# Reading the interface between a minibinder and a NifU domain

The starting design was a helical minibinder of 88 residues. Its target was a bacterial NifU N-terminal domain-containing protein of the NIF system for FeS cluster assembly.

Target sequence: MNKQDIQNDSLYREQLLEIYKNPSNRGSLASSSVKVTEKNAFCGDVVTLELEIENGVIKDVAFDGDACMVAIASSSLLTEEIKGKTVEEAGKITKEDLLEMLGVELTTSRVKCAILILEALQSALKQL

Starting design: QRFLSEEERRSILRAIAEAFALVRIVRLGGETEILRQLAYDVVESFTEFERNDDRASEEEQRRLRRRLKRQARLLRFFRRKLARLAAQ

Predicted complex (target, then binder):
Amino acid sequence: MNKQDIQNDSLYREQLLEIYKNPSNRGSLASSSVKVTEKNAFCGDVVTLELEIENGVIKDVAFDGDACMVAIASSSLLTEEIKGKTVEEAGKITKEDLLEMLGVELTTSRVKCAILILEALQSALKQL
Amino acid sequence: QRFLSEEERRSILRAIAEAFALVRIVRLGGETEILRQLAYDVVESFTEFERNDDRASEEEQRRLRRRLKRQARLLRFFRRKLARLAAQ
Repeated sequence: MNKQDIQNDSLYREQLLEIYKNPSNRGSLASSSVKVTEKNAFCGDVVTLELEIENGVIKDVAFDGDACMVAIASSSLLTEEIKGKTVEEAGKITKEDLLEMLGVELTTSRVKCAILILEALQSALKQL
Repeated sequence: QRFLSEEERRSILRAIAEAFALVRIVRLGGETEILRQLAYDVVESFTEFERNDDRASEEEQRRLRRRLKRQARLLRFFRRKLARLAAQ
């Protein structure tokens, strides 16, 4: 985390809380090409990811889940990022990329919450 | 992916300009100073990104691009907050 991120940690946490209250892409798709559920066995968080894929492009996305603030906010940010991307582009998103999008320092257990949606994405893309 | 599209570049520059425009007319103390500092943070990061465009590895530029987009997102969020407070 760079110096600006350390100085702005509380501001990013305020933004993540607002995202948690009003997440993008939460819900389900009327029709999906793939649907995956991932669970964090340690804490019990659960996320479900749905992708509608047409001609190798993610045309629509939805997620839902019973999970902590960090997991929901992360899911909202990741699903918004991948909408409109090719499956190849989405498959290149790393754990470090997703953590960079959040902008906050996380404990090891919170990192597991944050990346659950990425694991769901990776699992979904593997089924294609 | 490692580069900003022209649309992304214009969007970031617009976010900076809109934030500075707002801080010139709104006098809410701490909230105005927060937005001013966030605008300077984005300017600094944008300048660093542009300076390193042809020297950084592909992975480094991808990371810098994501950081810049995240910072611009924060800037836009707090500009909206300041505008809302000023309208009260």

The binder's third helix supplied most of the contacts. Its Leu74, Phe77 and Phe78 lay along the target helix running from Leu11 to Glu18, while its arginines and lysines reached acidic target residues, including Glu81, Asp97 and Glu100. The second helix met the target around Gln4, Asn8 and Leu11.

All structures and outcomes were computed, not measured, with each replacement judged by a model's assessment of the predicted interface. Each candidate was compared with the working design, the best one found up to that point.

## 1. Binder position 63

With glycine in place of Arg63, predicted binding weakened sharply. The arginine had only grazed the target's Glu100, yet the candidate could not be placed reliably. So small a contact hardly explains this; glycine's flexibility may have unsettled the third helix.

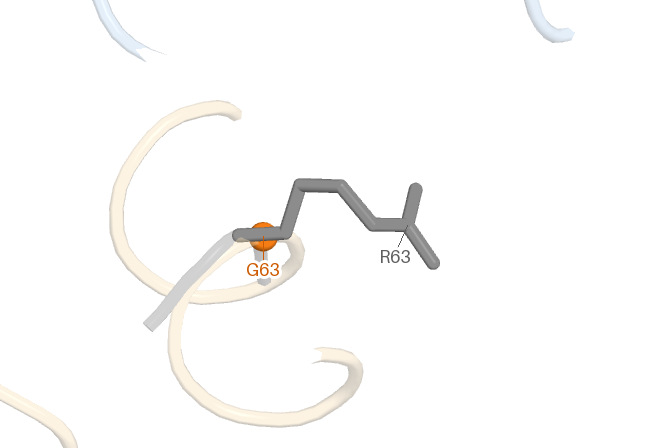
Glycine in place of Arg63, overlaid on the earlier pose, with the old side chain gray, the new residue orange and no target residue (otherwise blue) near enough to draw. In every panel, a dashed line is a polar contact in that particular model; only those that persist from model to model count as bonds in the text.

## 2. Binder position 74

Phenylalanine in place of Leu74 looked like a large step backward in the prediction. Leucine had nestled against the target's Leu11, Tyr12 and Gln15, whereas the candidate had no dependable docking arrangement. The rigid ring was probably too bulky for that space.

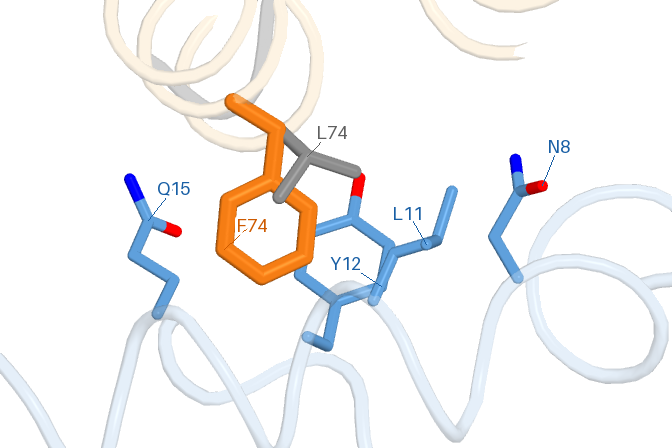
Phenylalanine in place of Leu74, overlaid on the earlier pose, beside the target's Asn8, Leu11, Tyr12 and Gln15.

## 3. Binder position 70

Carrying leucine in place of Arg70, the binder had a far weaker predicted interaction, and its position became uncertain. Arginine had formed salt bridges with the target's Asp5 and Glu100, hydrogen-bonded to Tyr12 and the Glu100 backbone, and rested against Met101 and Gly103. Leucine can make none of those polar links, which likely explains the loss.

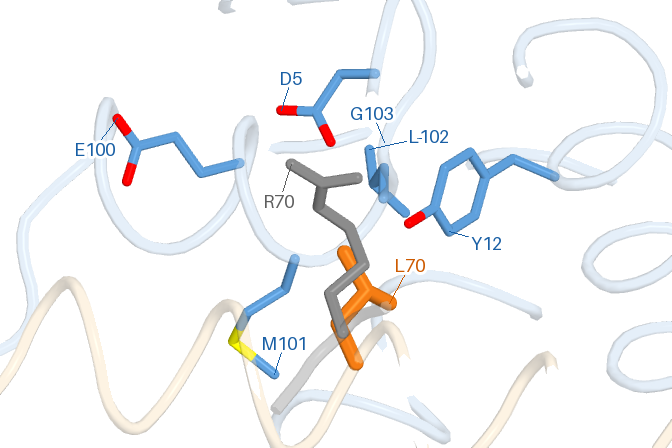
Leucine in place of Arg70, with the target's Asp5, Tyr12, Glu100, Met101 and Gly103.

## 4. Binder position 34

For threonine in place of Ile34, the computed outcome was strongly positive for binding. Both side chains merely brushed the target's Leu11, so the contacts do not account for the gain. This candidate became the working design.

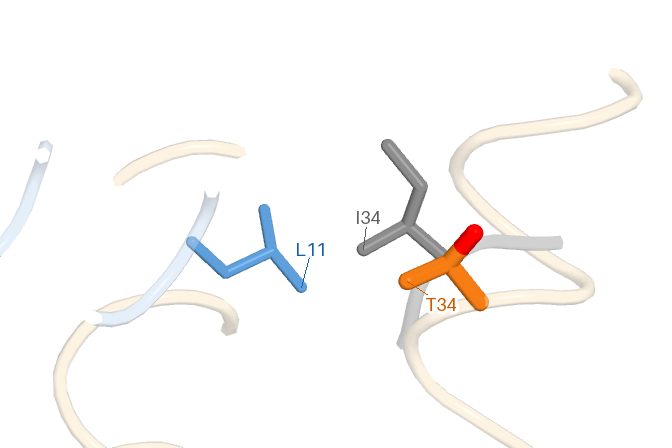
Threonine in place of Ile34, near the target's Leu11.

## 5. Binder position 53

When lysine was put in place of Asp53, binding was predicted to weaken, and the replacement was dropped. Neither residue kept any contact with the target from this loop. The charge reversal may have acted indirectly, through the binder's own structure.

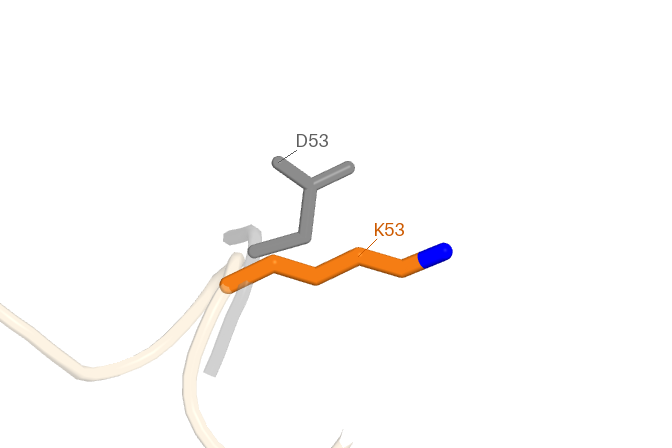
Lysine in place of Asp53, with no target residue close enough to show.

## 6. Binder position 81

Arginine in place of Lys81 appeared to be a major setback for modelled binding. Lysine had lain against the target's Glu14 in a salt bridge, but the candidate found no convincing fit. Since both residues are positive, arginine's broader tip may have mattered, though the contacts cannot confirm it.

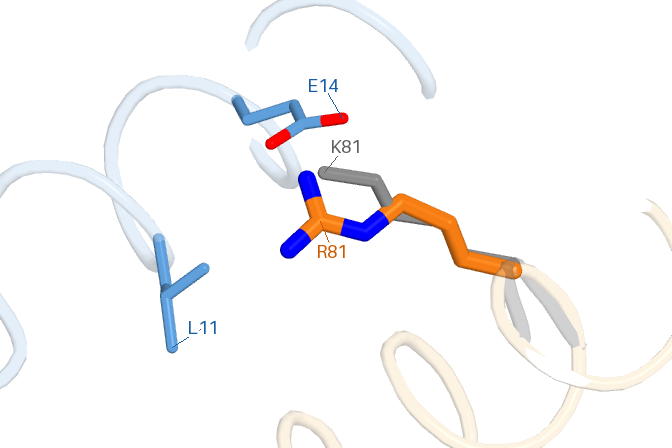
Arginine in place of Lys81, overlaid on the earlier pose, near the target's Leu11 and Glu14.

## 7. Binder position 38

With valine in place of Leu38, the predicted interaction was weaker than the working design's. Leucine had lightly touched the target's Asn8 and Leu11; the shorter valine grazed only Leu11. Other contacts shifted both ways: the binder's Phe78 gained packing on the target's Glu14, for example, while its Lys81 lost it. No single cause stood out.

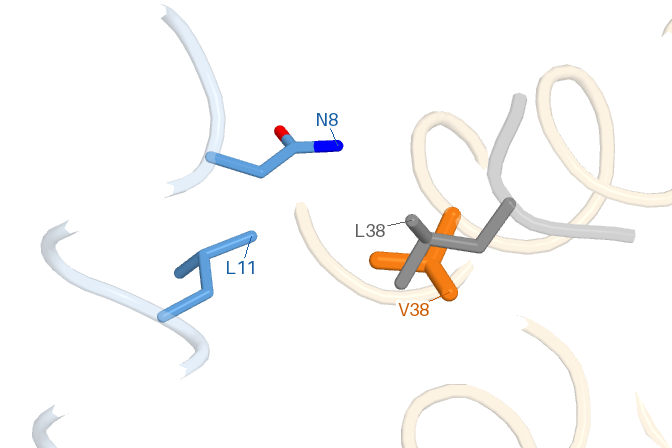
Valine in place of Leu38, with the target's Asn8 and Leu11.

## 8. Binder position 73

The computed effect of valine in place of Arg73 was heavily negative, leaving no trustworthy model of the complex. Arginine had hydrogen-bonded to the target's Gln15 and the backbone of Met101, and leaned on Leu77. A short, nonpolar side chain presumably could not tie these separate helices together.

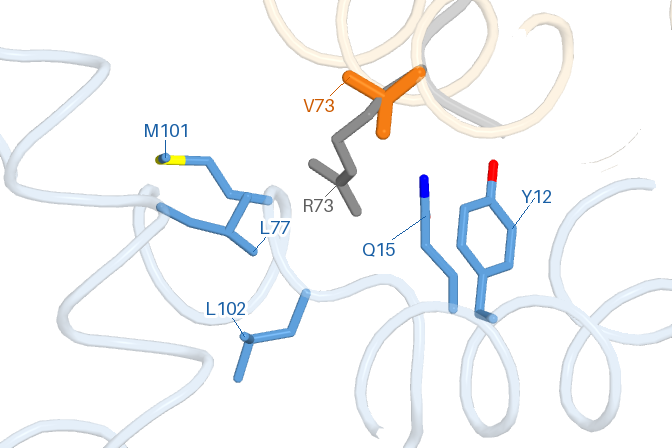
Valine in place of Arg73, overlaid on the earlier pose, with the target's Gln15, Leu77 and Met101.

## 9. Binder position 66

Once isoleucine stood in place of Arg66, predicted binding strengthened greatly. Arginine had made salt bridges with the target's Glu81 and Asp97. Isoleucine gave these up but packed against Asp97, Glu100 and Met101, suggesting that covering methionine and the carbon portions of acidic side chains was worth more here than pairing charges.

The binder's Glu58 also gained a salt bridge to the target's Lys92, and the binder's Arg62 a hydrogen bond to that lysine's backbone. Isoleucine joined Thr34 in the working design.

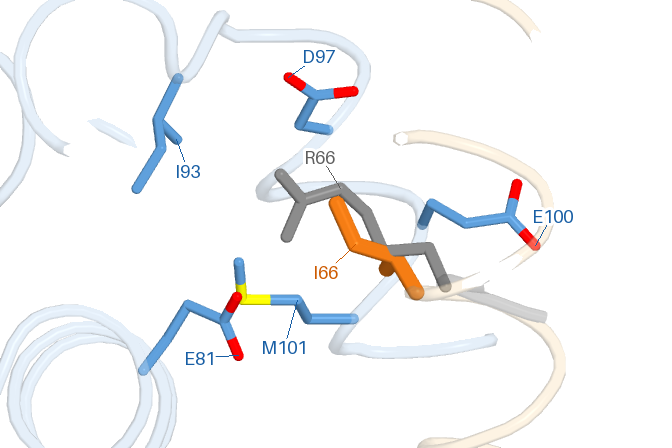
Isoleucine in place of Arg66, among the target's Glu81, Ile93, Asp97, Glu100 and Met101.

## 10. Binder position 37

Arginine in place of Gln37 looked like a wash in the model and was not kept. It exchanged a glancing contact with the target's Gln4 for a hydrogen bond to Asn8. Such exposed bonds compete with water and often add little.

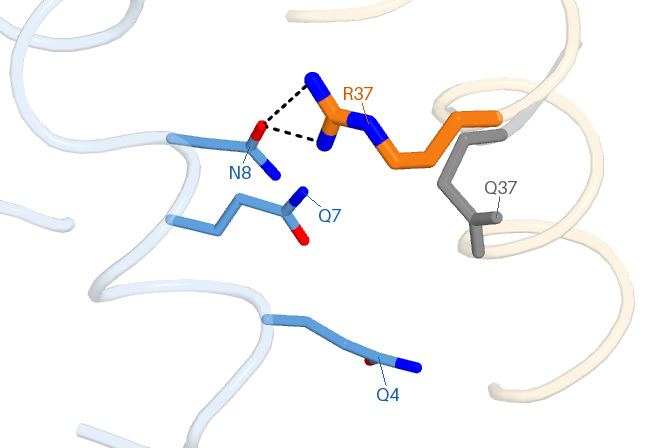
Arginine in place of Gln37, near the target's Gln4, Gln7 and Asn8.

## 11. Binder position 66

Bearing valine in place of Ile66, the binder was predicted to hold the target less well. Valine, a carbon shorter, still met the target's Glu100 and Met101 but no longer Asp97, and the binder's Arg62 and Arg63 lost some packing too. Isoleucine apparently filled the space better.

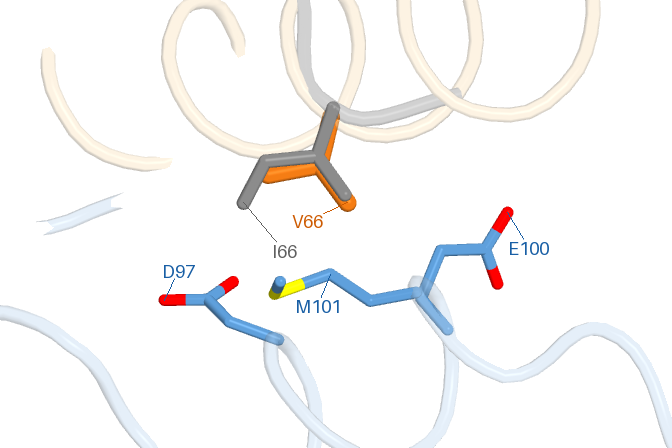
Valine in place of Ile66, with the target's Asp97, Glu100 and Met101.

## 12. Binder position 66

Serine in place of Ile66 gave a strongly negative computed outcome. Of isoleucine's target partners, only Glu100 remained. The decline from isoleucine through valine to serine suggested a need for enough nonpolar bulk to cover both Asp97 and Met101.

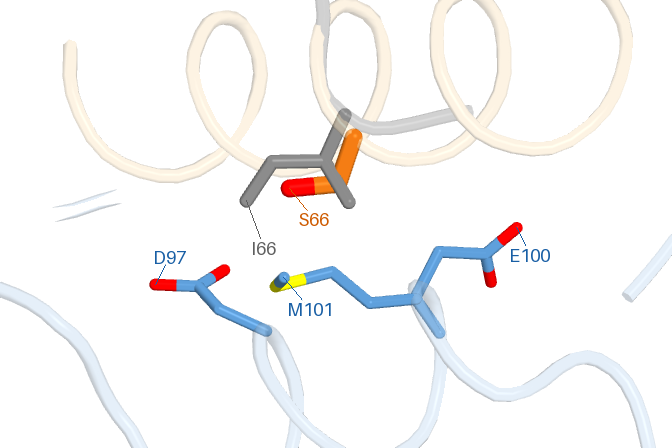
Serine in place of Ile66, facing the target's Asp97, Glu100 and Met101.

## 13. Binder position 67

With tyrosine in place of Arg67, binding was expected to weaken. Arginine had rested on the target's Glu100 and paired with its charge, whereas the neutral ring scarcely reached it. The binder's Arg62 and Arg63 also lost contacts with the target's Lys92 and Glu96, respectively. The missing salt bridge was a plausible cause.

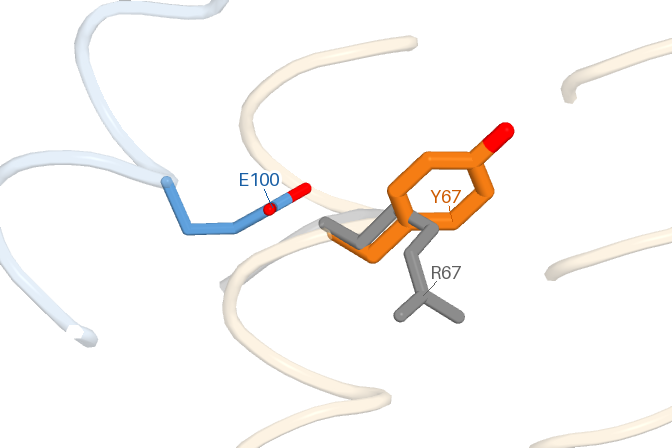
Tyrosine in place of Arg67, beside the target's Glu100.

## 14. Binder position 65

Leucine in place of Arg65 seemed to make little difference to predicted binding, so arginine stayed. It had paired with the target's Glu81 while sitting near the like-charged Lys85. Leucine engaged neither, so an attraction and a repulsion may have vanished together.

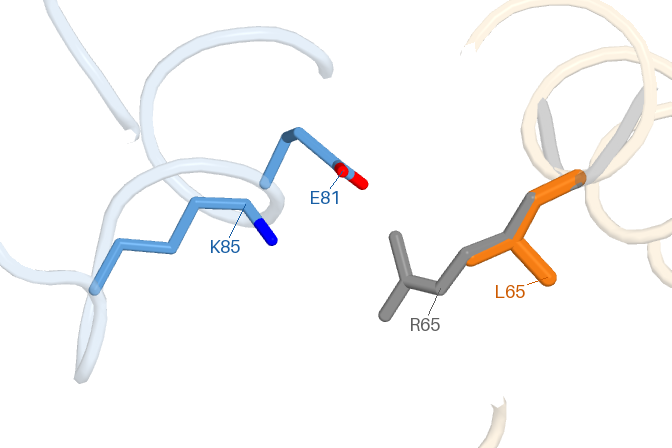
Leucine in place of Arg65, near the target's Glu81 and Lys85.

## 15. Binder position 84

Carrying threonine in place of Arg84, the candidate roughly matched the working design's predicted interaction and was set aside. Neither side chain had a lasting target contact, consistent with a position outside the interface.

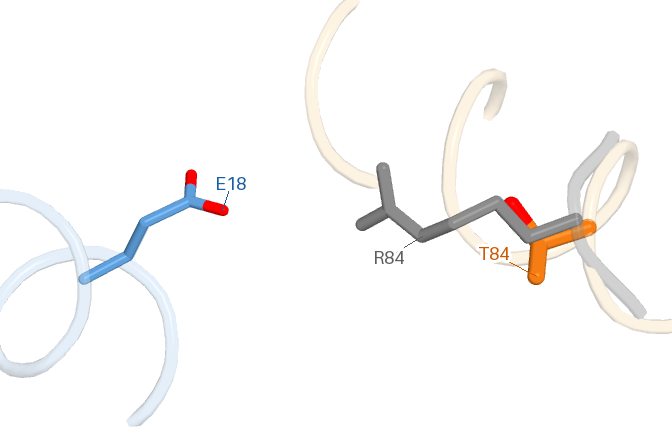
Threonine in place of Arg84, with the target's Glu18.

## 16. Binder position 58

For aspartate in place of Glu58, the computed outcome was essentially flat, and glutamate was retained. The shorter acid lost both packing and a salt bridge with the target's Lys92. The binder's Arg62 also let go of Lys92, and its Arg63 of the target's Glu96, so this edge of the interface appeared dispensable.

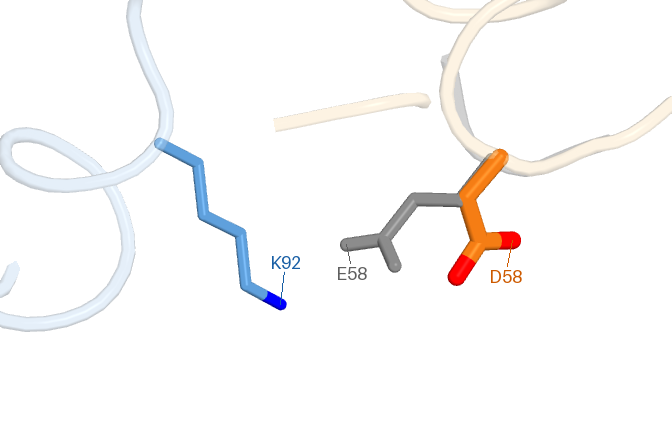
Aspartate in place of Glu58, near the target's Lys92.

## 17. Binder position 80

When lysine was used in place of Arg80, predicted binding persisted about unchanged, and the working design stood. Arginine's salt bridge to the target's Glu18 disappeared, and lysine found no steady partner. That peripheral pairing seemed to contribute little.

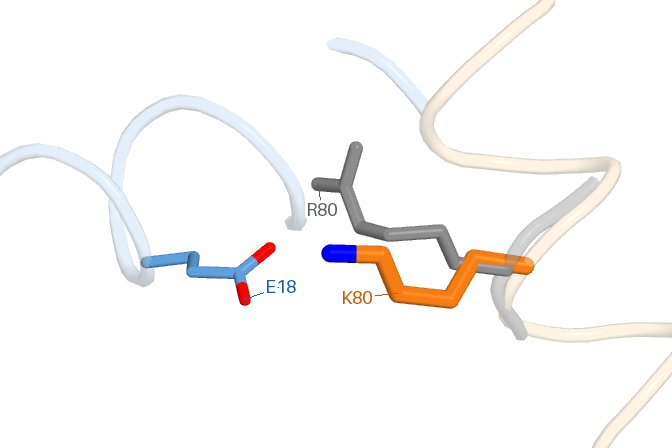
Lysine in place of Arg80, near the target's Glu18.

## 18. Binder position 74

Serine in place of Leu74 looked like a step backward for modelled binding. It still touched the target's Tyr12 and hydrogen-bonded to Gln15, but gave up leucine's packing on Leu11 and Gln15. The binder's Leu38 and Phe77 closed on Leu11, while its Arg80 lost the target's Glu18. With phenylalanine also disfavored, this site appeared to suit a medium-sized nonpolar side chain.

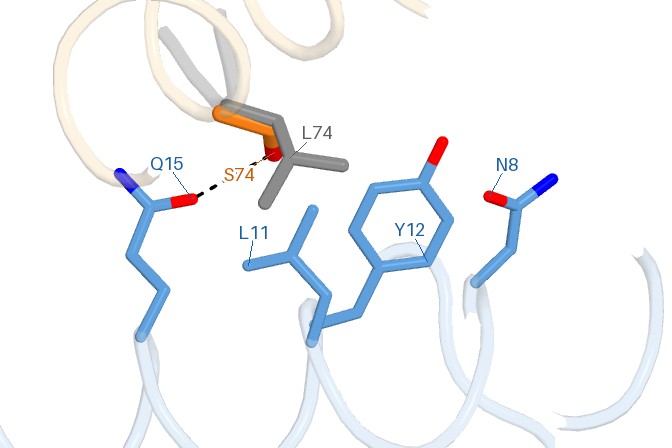
Serine in place of Leu74, with the target's Asn8, Leu11, Tyr12 and Gln15.

## The resulting design

The best design carried threonine in place of Ile34 and isoleucine in place of Arg66. Its interface was confidently modelled, and its predicted binding far exceeded that of the start.

Final design: QRFLSEEERRSILRAIAEAFALVRIVRLGGETETLRQLAYDVVESFTEFERNDDRASEEEQRRLRIRLKRQARLLRFFRRKLARLAAQ

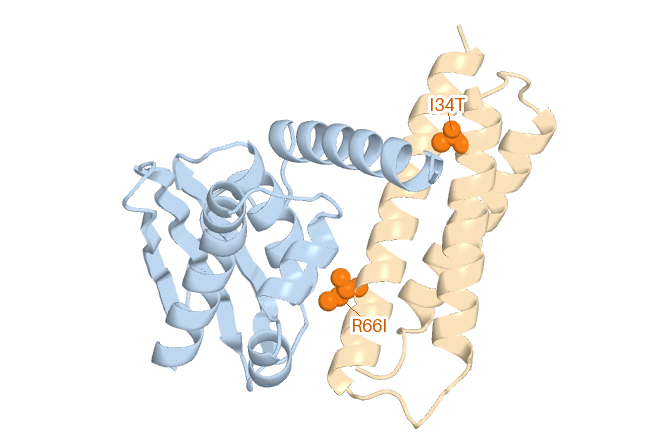
The final complex, with the target pale blue, the binder pale orange and the side chains changed from the start as orange spheres.

## What this target wants from a binder

The predictions favored an interface carried by the binder's third helix. Its nonpolar anchors were Ile66, over the target's Asp97, Glu100 and Met101, and Leu74, against the target's Leu11, Tyr12 and Gln15. Long, positive side chains supplied the polar links: Arg67 to the target's Glu100, Arg70 to Tyr12 and Glu100, Arg73 to Gln15 and Met101, and Lys81 to Glu14. Thr34, Leu38 and Asp53 were also preferred in the binder, for reasons the contacts left unclear.

The predictions argued against shrinking either anchor, an aromatic ring at binder position 67 or 74, aliphatic replacements at 70 or 73, glycine at 63 and arginine at 81. Binder positions 37, 58, 65, 80 and 84 tolerated the replacements tried, even where a salt bridge was lost. Close packing and well-placed polar links at the center appeared to matter more than charge pairs at the rim.